Side-chain swaps in a minibinder for a euryarchaeal dihydropteridine reductase

Target, dihydropteridine reductase from Euryarchaeota: MDFLELCENRYSSRKYLDKVVEREKIERCLEASRLAPSAINAQPWSFIVIDEPYLKESIARETFDNVSSFNKFTLNAPVLVVLINENPVITGTLGRLARSKDYTIIDAGIVTSHFCLKATEEGLGTCIVGYFNEKNIKEILKIPKNKSISLIISVGYPADTKRMKKRKSLDDIRRYNI

Starting binder, 75 residues: NEEEDALRQEQYQLHKRFVKIFRDYRKEPEAAAYYEQMREAYNKGQSSNSVADIKKAVRAMAKLLRKVREVAASN

Predicted starting complex, target first:
């Protein structure tokens, strides 16, 4: 599968087969993430892979509530991957050198895209989850209070299909020299 | 291989059946101890590339499922 075809095939899967995900496939997805670039090569990430069914259910229940039920599908994802931001807040001289930009948000997006594209190549579906009770998840997983959770990735064999992708044209997103 | 994949799927299903019972008895000391053993057996089997090791994990997990069912029947 060439890379553009891989980009075309990747989609946000929200229905998963009741089928175990082999840890070897997760390990290969993490290898793709390990090779991702980051600002000043800081690699400000770590991953907690949650595939034990009781713990997975506990974490999934923290991704939805009475206000937002959109992520209830995570109850049926065999795996949840928690992305931890390993870079504390940067201030002072280092912040000025970075022009006060939080590169860890950019780094998290890049490392996650590597994971999800590799997962597609492995025949897995993924979905990025940004709404969750961070405090409760950190308590469950014993994550230090000074670290943050960037996002969660649901992972499983897809039981849904790719919908037609709606994308702006290249002309809408690009100009040369102006 | 096919046998390895089938055994890992069996582990997954055994653990899920265990959880369905365990969640209502999680405060019972016996059930909590069985859960710790279940988690350990699951982790060992899912990490192994040896069919013999996965079979051993499956047998241990099936036994733990019967034990948590006995806890439920006693309460």
């Amino acid at each position: 599968m060439d890379f553009l075809e891989l980009c075309e095939n990747r989609y946000s899967s929200r229905k998963y087969l009741d089928k175990v995900v082999e840890r070897e496939k997760i390990e290969r997805c993490l290898e793709a993430s390990r090779l991702a670039p980051s600002a000043i090569n800081a690699q400000p990430w770590s991953f907690i892979v949650i595939d034990e069914p009781y713990l997975k259910e506990s974490i999934a229940r923290e991704t939805f509530d009475n206000v937002s039920s959109f992520n209830k599908f995570t109850l049926n994802a065999p795996v949840l991957v928690v992305l931890i931001n390993e870079n504390p807040v940067i201030t002072g001289t280092l912040g000025r050198l970075a022009r006060s930009k939080d590169y860890t948000i950019i780094d998290a997006g890049i490392v996650t895209s590597h994971f999800c594209l590799k997962a597609t190549e492995e025949g897995l579906g993924t979905c990025i989850v940004g709404y969750f009770n961070e405090k409760n998840i950190k308590e469950i997983l014993k994550i230090p209070k000074n670290k943050s959770i960037s996002l969660i990735i649901s992972v499983g064999y897809p039981a849904d299909t790719k919908r037609m992708k709606k994308r702006k044209s290249l002309d809408d997103i690009r100009r040369y020299n102006i | 291989n096919e046998e390895e994949d089938a055994l890992r799927q069996e582990q997954y299903q055994l653990h899920k059946r265990f959880v369905k019972i365990f969640r209502d008895y999680r405060k019972e000391p016996e059930a909590a101890a069985y859960y710790e053993q279940m988690r350990e057996a699951y982790n060992k089997g899912q990490s192994s590339n040896s069919v013999a090791d996965i079979k051993k994990a499956v047998r241990a997990m099936a036994k733990l499922l019967r034990k948590v069912r006995e806890v439920a029947a006693s309460n």

The site on the target comprised a loop bearing Asp18, Lys19, Val20 and Glu22, the helical Arg23 and Glu24 just after it, and a second stretch running from Asp51 and Glu52 into a helix with Pro53, Tyr54 and Glu57. Pro78 lay alongside. The binder's first helix spanned both stretches, and its second helix met the target around Glu52 and Arg23. All structures and effects on binding described here came from calculation, not experiment.

Each variant was built on and compared with the best design so far, called the reference, which at first was the starting binder. All swaps were in the binder.

1. Gln46→Leu left predicted affinity about the same, and the reference was unchanged. Both side chains rested against target Arg23 from the second helix. The glutamine amide had made no hydrogen bond to the target, so leucine could presumably supply the same simple contact.

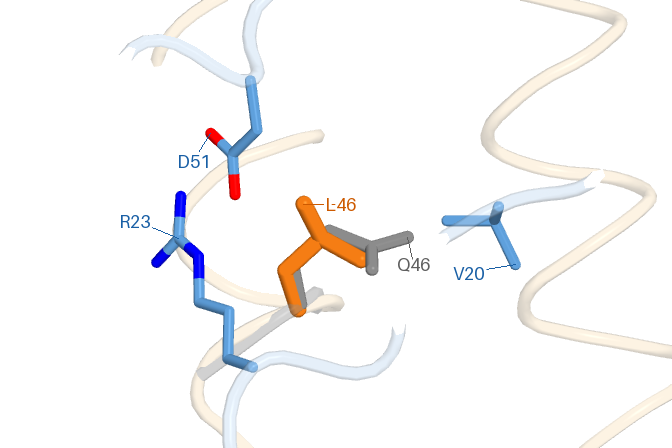
The Gln46→Leu swap near target Val20, Arg23 and Asp51, with the old side chain in gray, the new one in orange and target residues in blue. The close-ups each come from a single predicted structure, whose polar contacts are dashed; the text goes by what most predictions agree on, which may be fewer bonds.

2. His15→Val scored level with the reference in the calculation and was not kept. On the first helix, histidine had hydrogen-bonded to target Glu52 and packed against both it and Pro53. Valine touched only the proline, while binder Tyr12 lost contact with target Pro78 and binder Val19 with Pro53. That these losses cost so little suggested the histidine's hydrogen bond was dispensable.

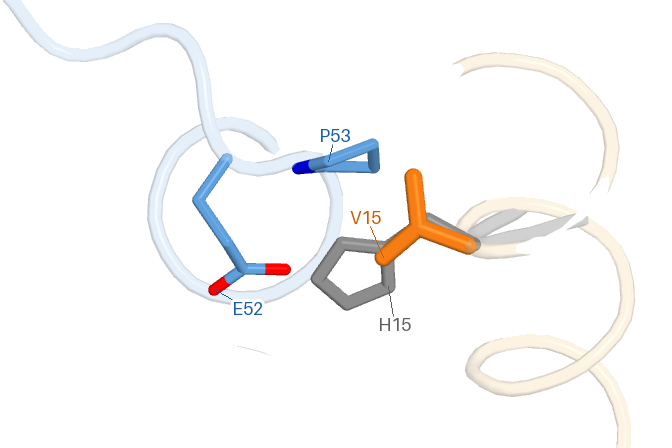
His15→Val beside target Glu52 and Pro53.

3. His15→Ala with Met61→Gln came out ahead in the prediction, and this variant became the reference. Alanine gave up target Glu52 but still touched Pro53, and binder Tyr42 gained packing against target Asp51. Position 61, on the third helix, had no lasting target contact before or after. A smaller residue at 15 may have let the helices settle against the target, although neither swap was tested alone.

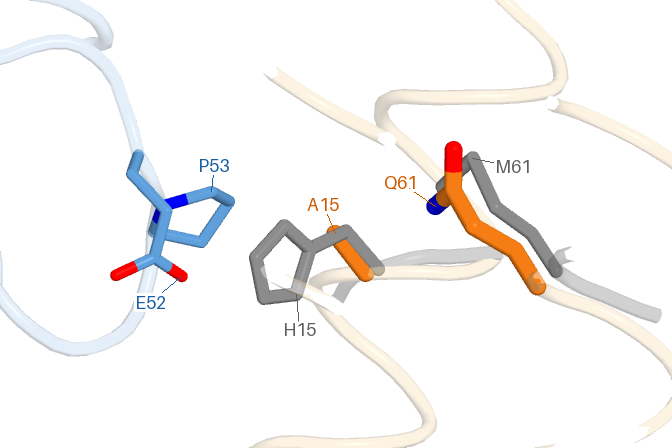
The His15→Ala and Met61→Gln variant, shown with target Glu52 and Pro53.

4. Gln9→Tyr with Ser47→His was strongly disfavored by the calculation and was dropped. In the reference, Gln9 on the first helix hydrogen-bonded to the backbone of target Asp18 and Val20, and Ser47 on the second to target Arg23. The variant could not be placed reliably on the target, so its contacts were unknown. Either ring might have been a poor substitute for a slimmer polar side chain.

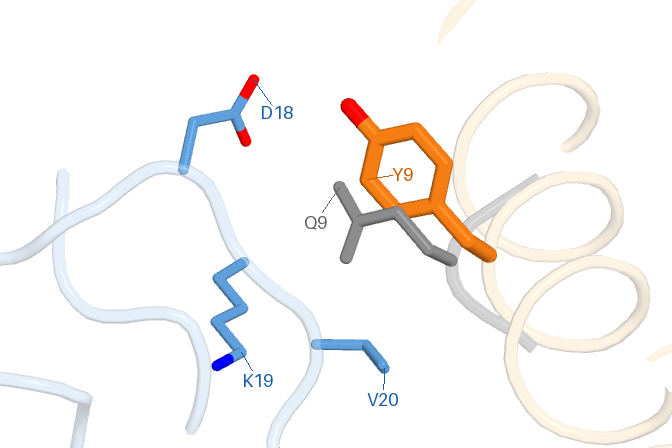
Gln9→Tyr near target Asp18, Lys19 and Val20.

5. With Val19→Phe, predicted affinity decreased sharply, and the reference stood. Valine on the first helix had lain against target Pro53 and Tyr54. Phenylalanine touched both and reached Glu52 too, but binder Tyr35 lost its packing on that glutamate and binder Tyr12 lost target Pro78. The ring was probably too large for the space and disturbed its neighbors' fit.

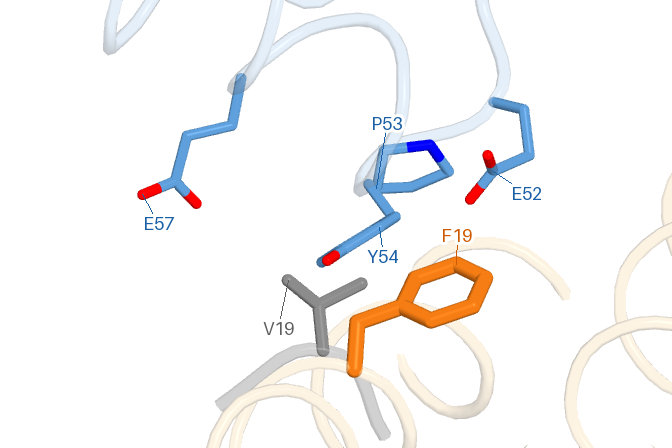
Val19→Phe among target Glu52, Pro53, Tyr54 and Glu57.

6. Asn49→Lys made no appreciable difference to the prediction and was not adopted. This loop residue only grazed target Glu24 in either form. Although lysine offered the opposite charge, no salt bridge formed, perhaps because a flexible side chain at the rim could remain in water.

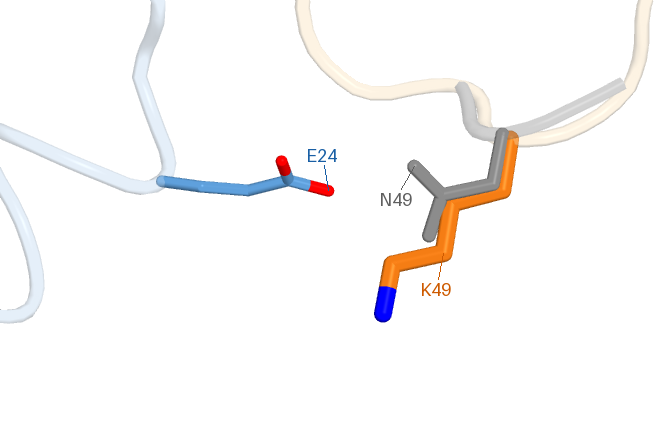
Asn49→Lys near target Glu24.

7. Tyr42→Phe with Asn43→Tyr scored far below the reference in the calculation and was set aside. On the second helix, Phe42 preserved the packing on target Asp51, Glu52 and Pro53, but lacked the hydroxyl that had bonded to the Asp51 backbone. Asn43 had hydrogen-bonded to target Arg23, whereas tyrosine there found no stable contact, and binder Ser47 lost its bond to the same arginine. Binder Tyr12 also came off target Asp18, although binder Gln13 gained a bond to that residue's backbone. The loss of polar anchors on the second helix was a likely cause, but the two swaps could not be separated.

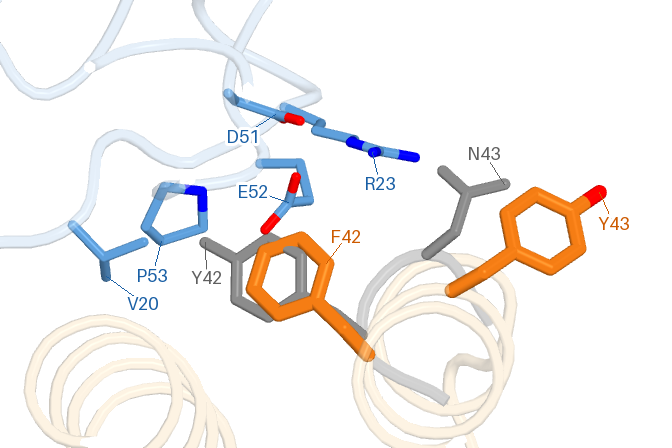
Tyr42→Phe and Asn43→Tyr with target Arg23, Asp51, Glu52 and Pro53.

8. Val19→Ala was expected to enhance affinity and was carried forward in the new reference, alongside Ala15 and Gln61. Alanine kept the contact with target Tyr54 and gave up the one with Pro53, so no added contact explained the gain. Yet the prediction improved from phenylalanine to valine to alanine, suggesting that the helix sat best here with little bulk between it and the target.

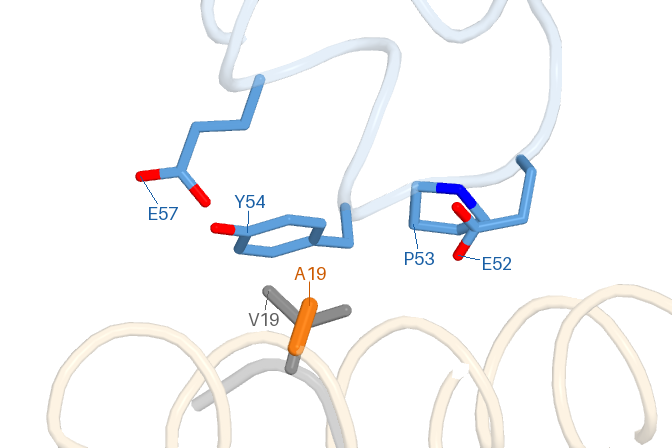
Val19→Ala with target Glu52, Pro53, Tyr54 and Glu57.

9. Tyr12→Arg with Tyr42→Leu came out far behind in the prediction, and neither swap was kept. In the reference, Tyr12 on the first helix lay across target Asp18, Lys19, Val20, Pro53 and Pro78, while Tyr42 covered Asp51 through Pro53. No dependable binding arrangement emerged for the variant. Removing both rings plausibly stripped out much of the interface's core, with each swap's share unknown.

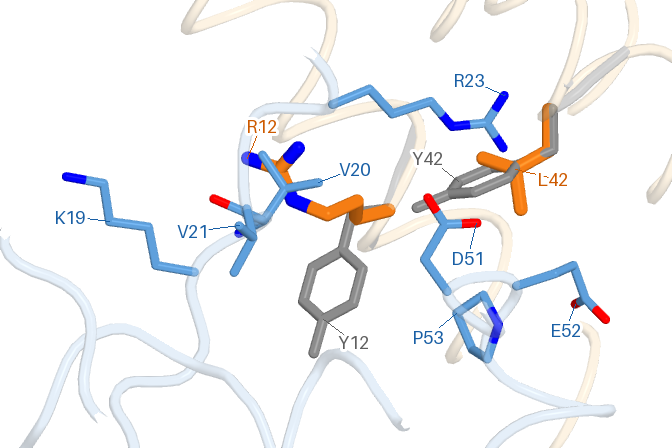
Tyr12→Arg and Tyr42→Leu laid onto the earlier design's pose, near target Lys19, Val20, Asp51, Glu52 and Pro53.

10. Tyr12→Lys was expected to reduce affinity greatly and was discarded. Lysine formed a salt bridge with target Asp18 and touched Val20, but lost Lys19 and both prolines. Binder Arg23 also moved away from the like-charged target Arg61, without rescuing the result. As a lone swap, this showed the importance of position 12: a thin, charged chain apparently could not replace a broad ring lying on valine and prolines.

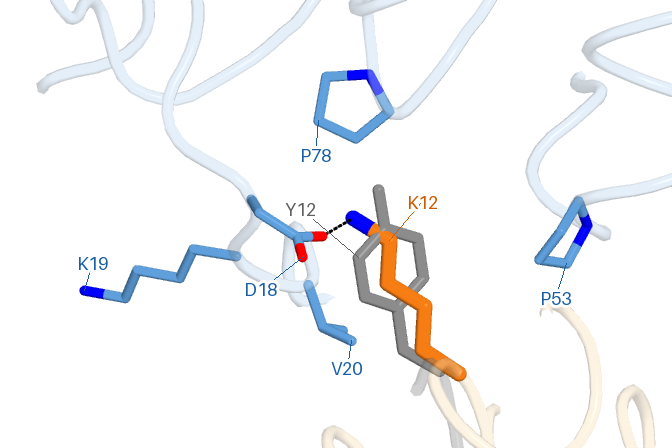
Tyr12→Lys with target Asp18, Lys19, Val20, Pro53 and Pro78.

11. For Asp5→Lys, predicted affinity held about steady, and the reference was retained. Aspartate near the start of the first helix had sat close to target Glu22, another negative charge. Lysine removed that pairing but made no persistent contact of its own. Binder Gln9 lost its packing on target Lys19, and binder Arg23 again left the vicinity of target Arg61. These peripheral repulsions may have been too well screened by water to matter much.

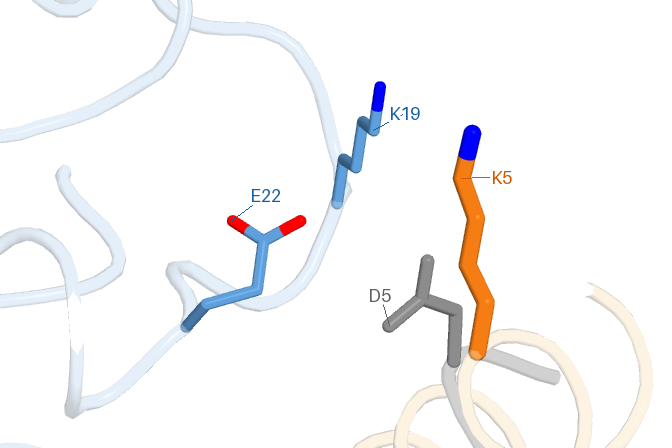
Asp5→Lys near target Lys19 and Glu22.

12. Tyr12→Asn with Lys16→Tyr was heavily disfavored by the calculation and went no further. Asn12 only brushed target Val20, Asp51 and Pro53. One helical turn along, Lys16 had formed a salt bridge with target Asp18 and packed on Pro53. Tyr16 instead lay against target Asp18, Val20, Asn76 and Pro78, and bonded to the Asn76 backbone. The binder shifted, its Gln13 gaining contacts with target Val20 while its Gln9 lost those with Asp18 and Lys19. The relocated ring seemingly could not make up for the missing Tyr12 and salt bridge.

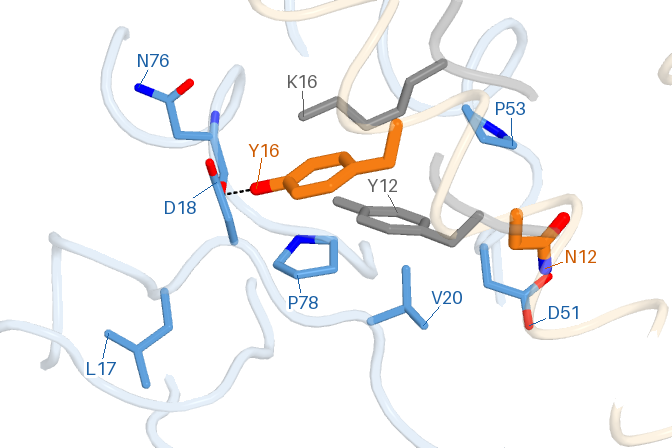
Lys16→Tyr and Tyr12→Asn with target Asp18, Val20, Asp51, Pro53, Asn76 and Pro78.

13. Tyr35→Phe with Asn49→Thr scored below the reference in the calculation and was not taken up. On the second helix, Tyr35 had hydrogen-bonded to target Glu52 and packed on it and Tyr54, whereas phenylalanine kept only Tyr54. Threonine in the loop lost the glancing contact with target Glu24. Since position 49 had tolerated lysine, the missing hydroxyl at 35 was the likelier cause, though it was not isolated.

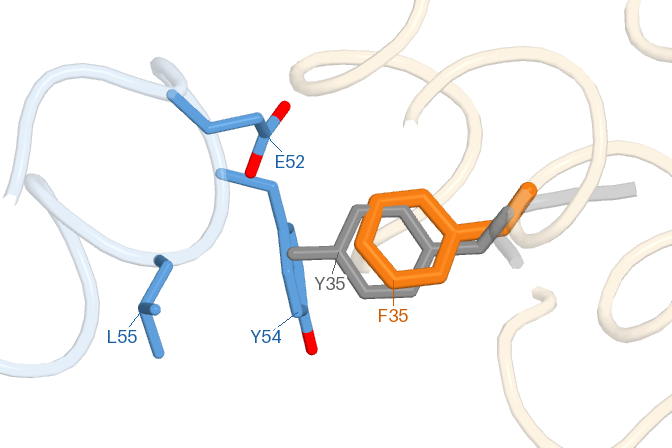
Tyr35→Phe beside target Glu52, Tyr54 and Leu55.

14. Glu36→Ala was neither favored nor disfavored by the calculation, so the reference remained. Despite adjoining Tyr35 on the second helix, neither side chain engaged the target consistently. Removing a negative charge that did not reach the acidic site appeared to matter little.

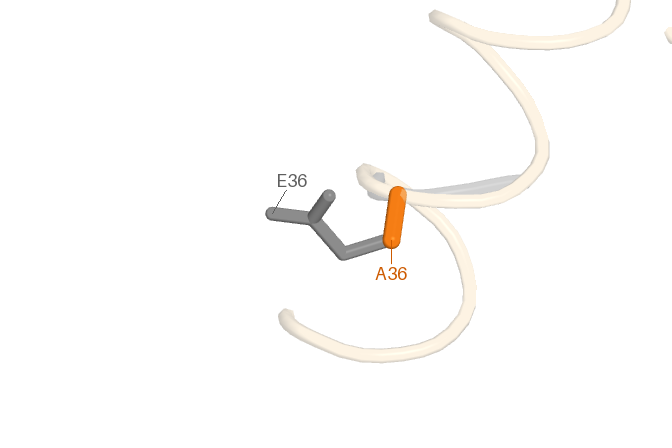
Glu36→Ala, with no target residue close enough to be drawn.

15. Gln13→Asn with Ala15→Leu lowered predicted affinity, and both first-helix swaps were dropped. Asparagine, one carbon shorter, lost glutamine's hydrogen bond to target Asp18. Binder Tyr12 gained a bond to that aspartate but stopped packing on target Lys19. Leucine touched target Glu52 as well as Pro53, restoring bulk at position 15. Shortened reach, renewed crowding or both could have been responsible.

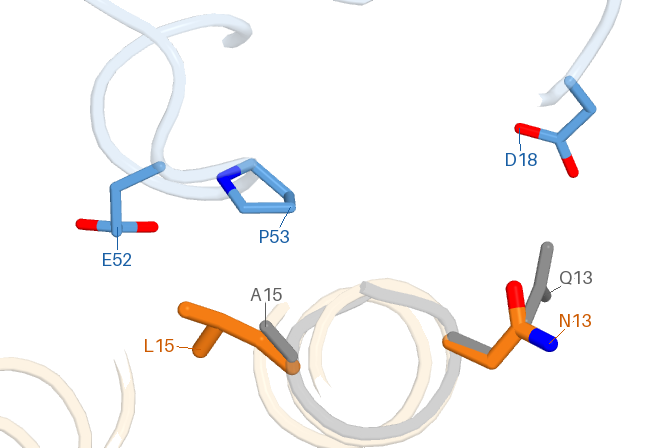
Ala15→Leu and Gln13→Asn with target Asp18, Glu52 and Pro53.

16. Asn49→Lys with Arg69→Gln came out even with the reference in the prediction and was not kept. The loop lysine again only skimmed target Glu24, and position 69 on the third helix made no regular target contact in either form. Binder Gln9 lost its packing on target Lys19, and binder Arg23 drew away from target Arg61, with no evident net effect.

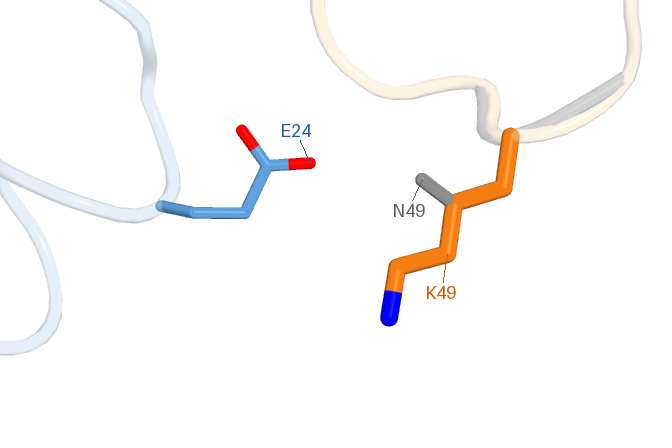
Asn49→Lys with target Glu24.

The best design overall was variant 8, carrying His15→Ala, Val19→Ala and Met61→Gln. It came out far ahead of the starting binder in the prediction, and its interface was modelled with confidence.

Final binder: NEEEDALRQEQYQLAKRFAKIFRDYRKEPEAAAYYEQMREAYNKGQSSNSVADIKKAVRAQAKLLRKVREVAASN

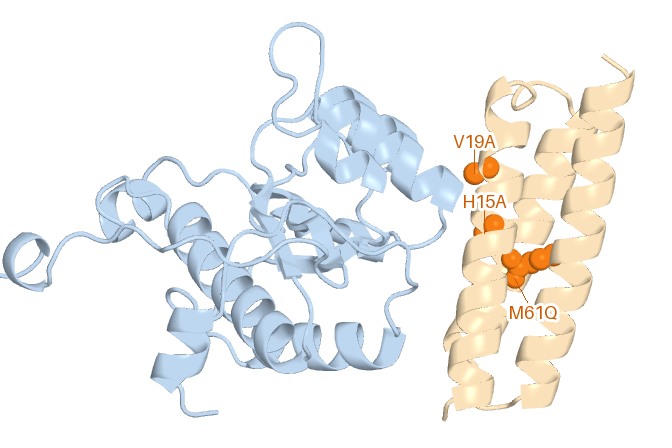
The whole final complex, with the target in pale blue, the binder in pale orange and the side chains that differ from the start as orange spheres.

The predictions favored a binder with a broad aromatic ring at position 12, lying over target Val20, Pro53 and Pro78, and small side chains where the first helix passed Pro53 and Tyr54. The case for alanine was direct at 19 and rested on paired swaps at 15. They also appeared to favor tyrosines at 35 and 42, whose hydroxyls bonded to target Glu52 and the Asp51 backbone. Around these, the best model kept binder Gln9, Gln13 and Lys16 on the target's Asp18 loop, and binder Asn43 and Ser47 on target Arg23. Support for all these polar contacts came only from combined swaps. Binder Phe22 on target Tyr54, binder Arg39 on target Glu52 and the salt bridge from binder Arg23 to target Glu57 went untested.

The changes to avoid, by these predictions, were trading Tyr12 for a charged or small polar residue, adding bulk at 19, and probably putting rings in place of the slimmer polar anchors. The swaps tried at binder positions 5, 36, 46, 49 and 69 offered no computed gain.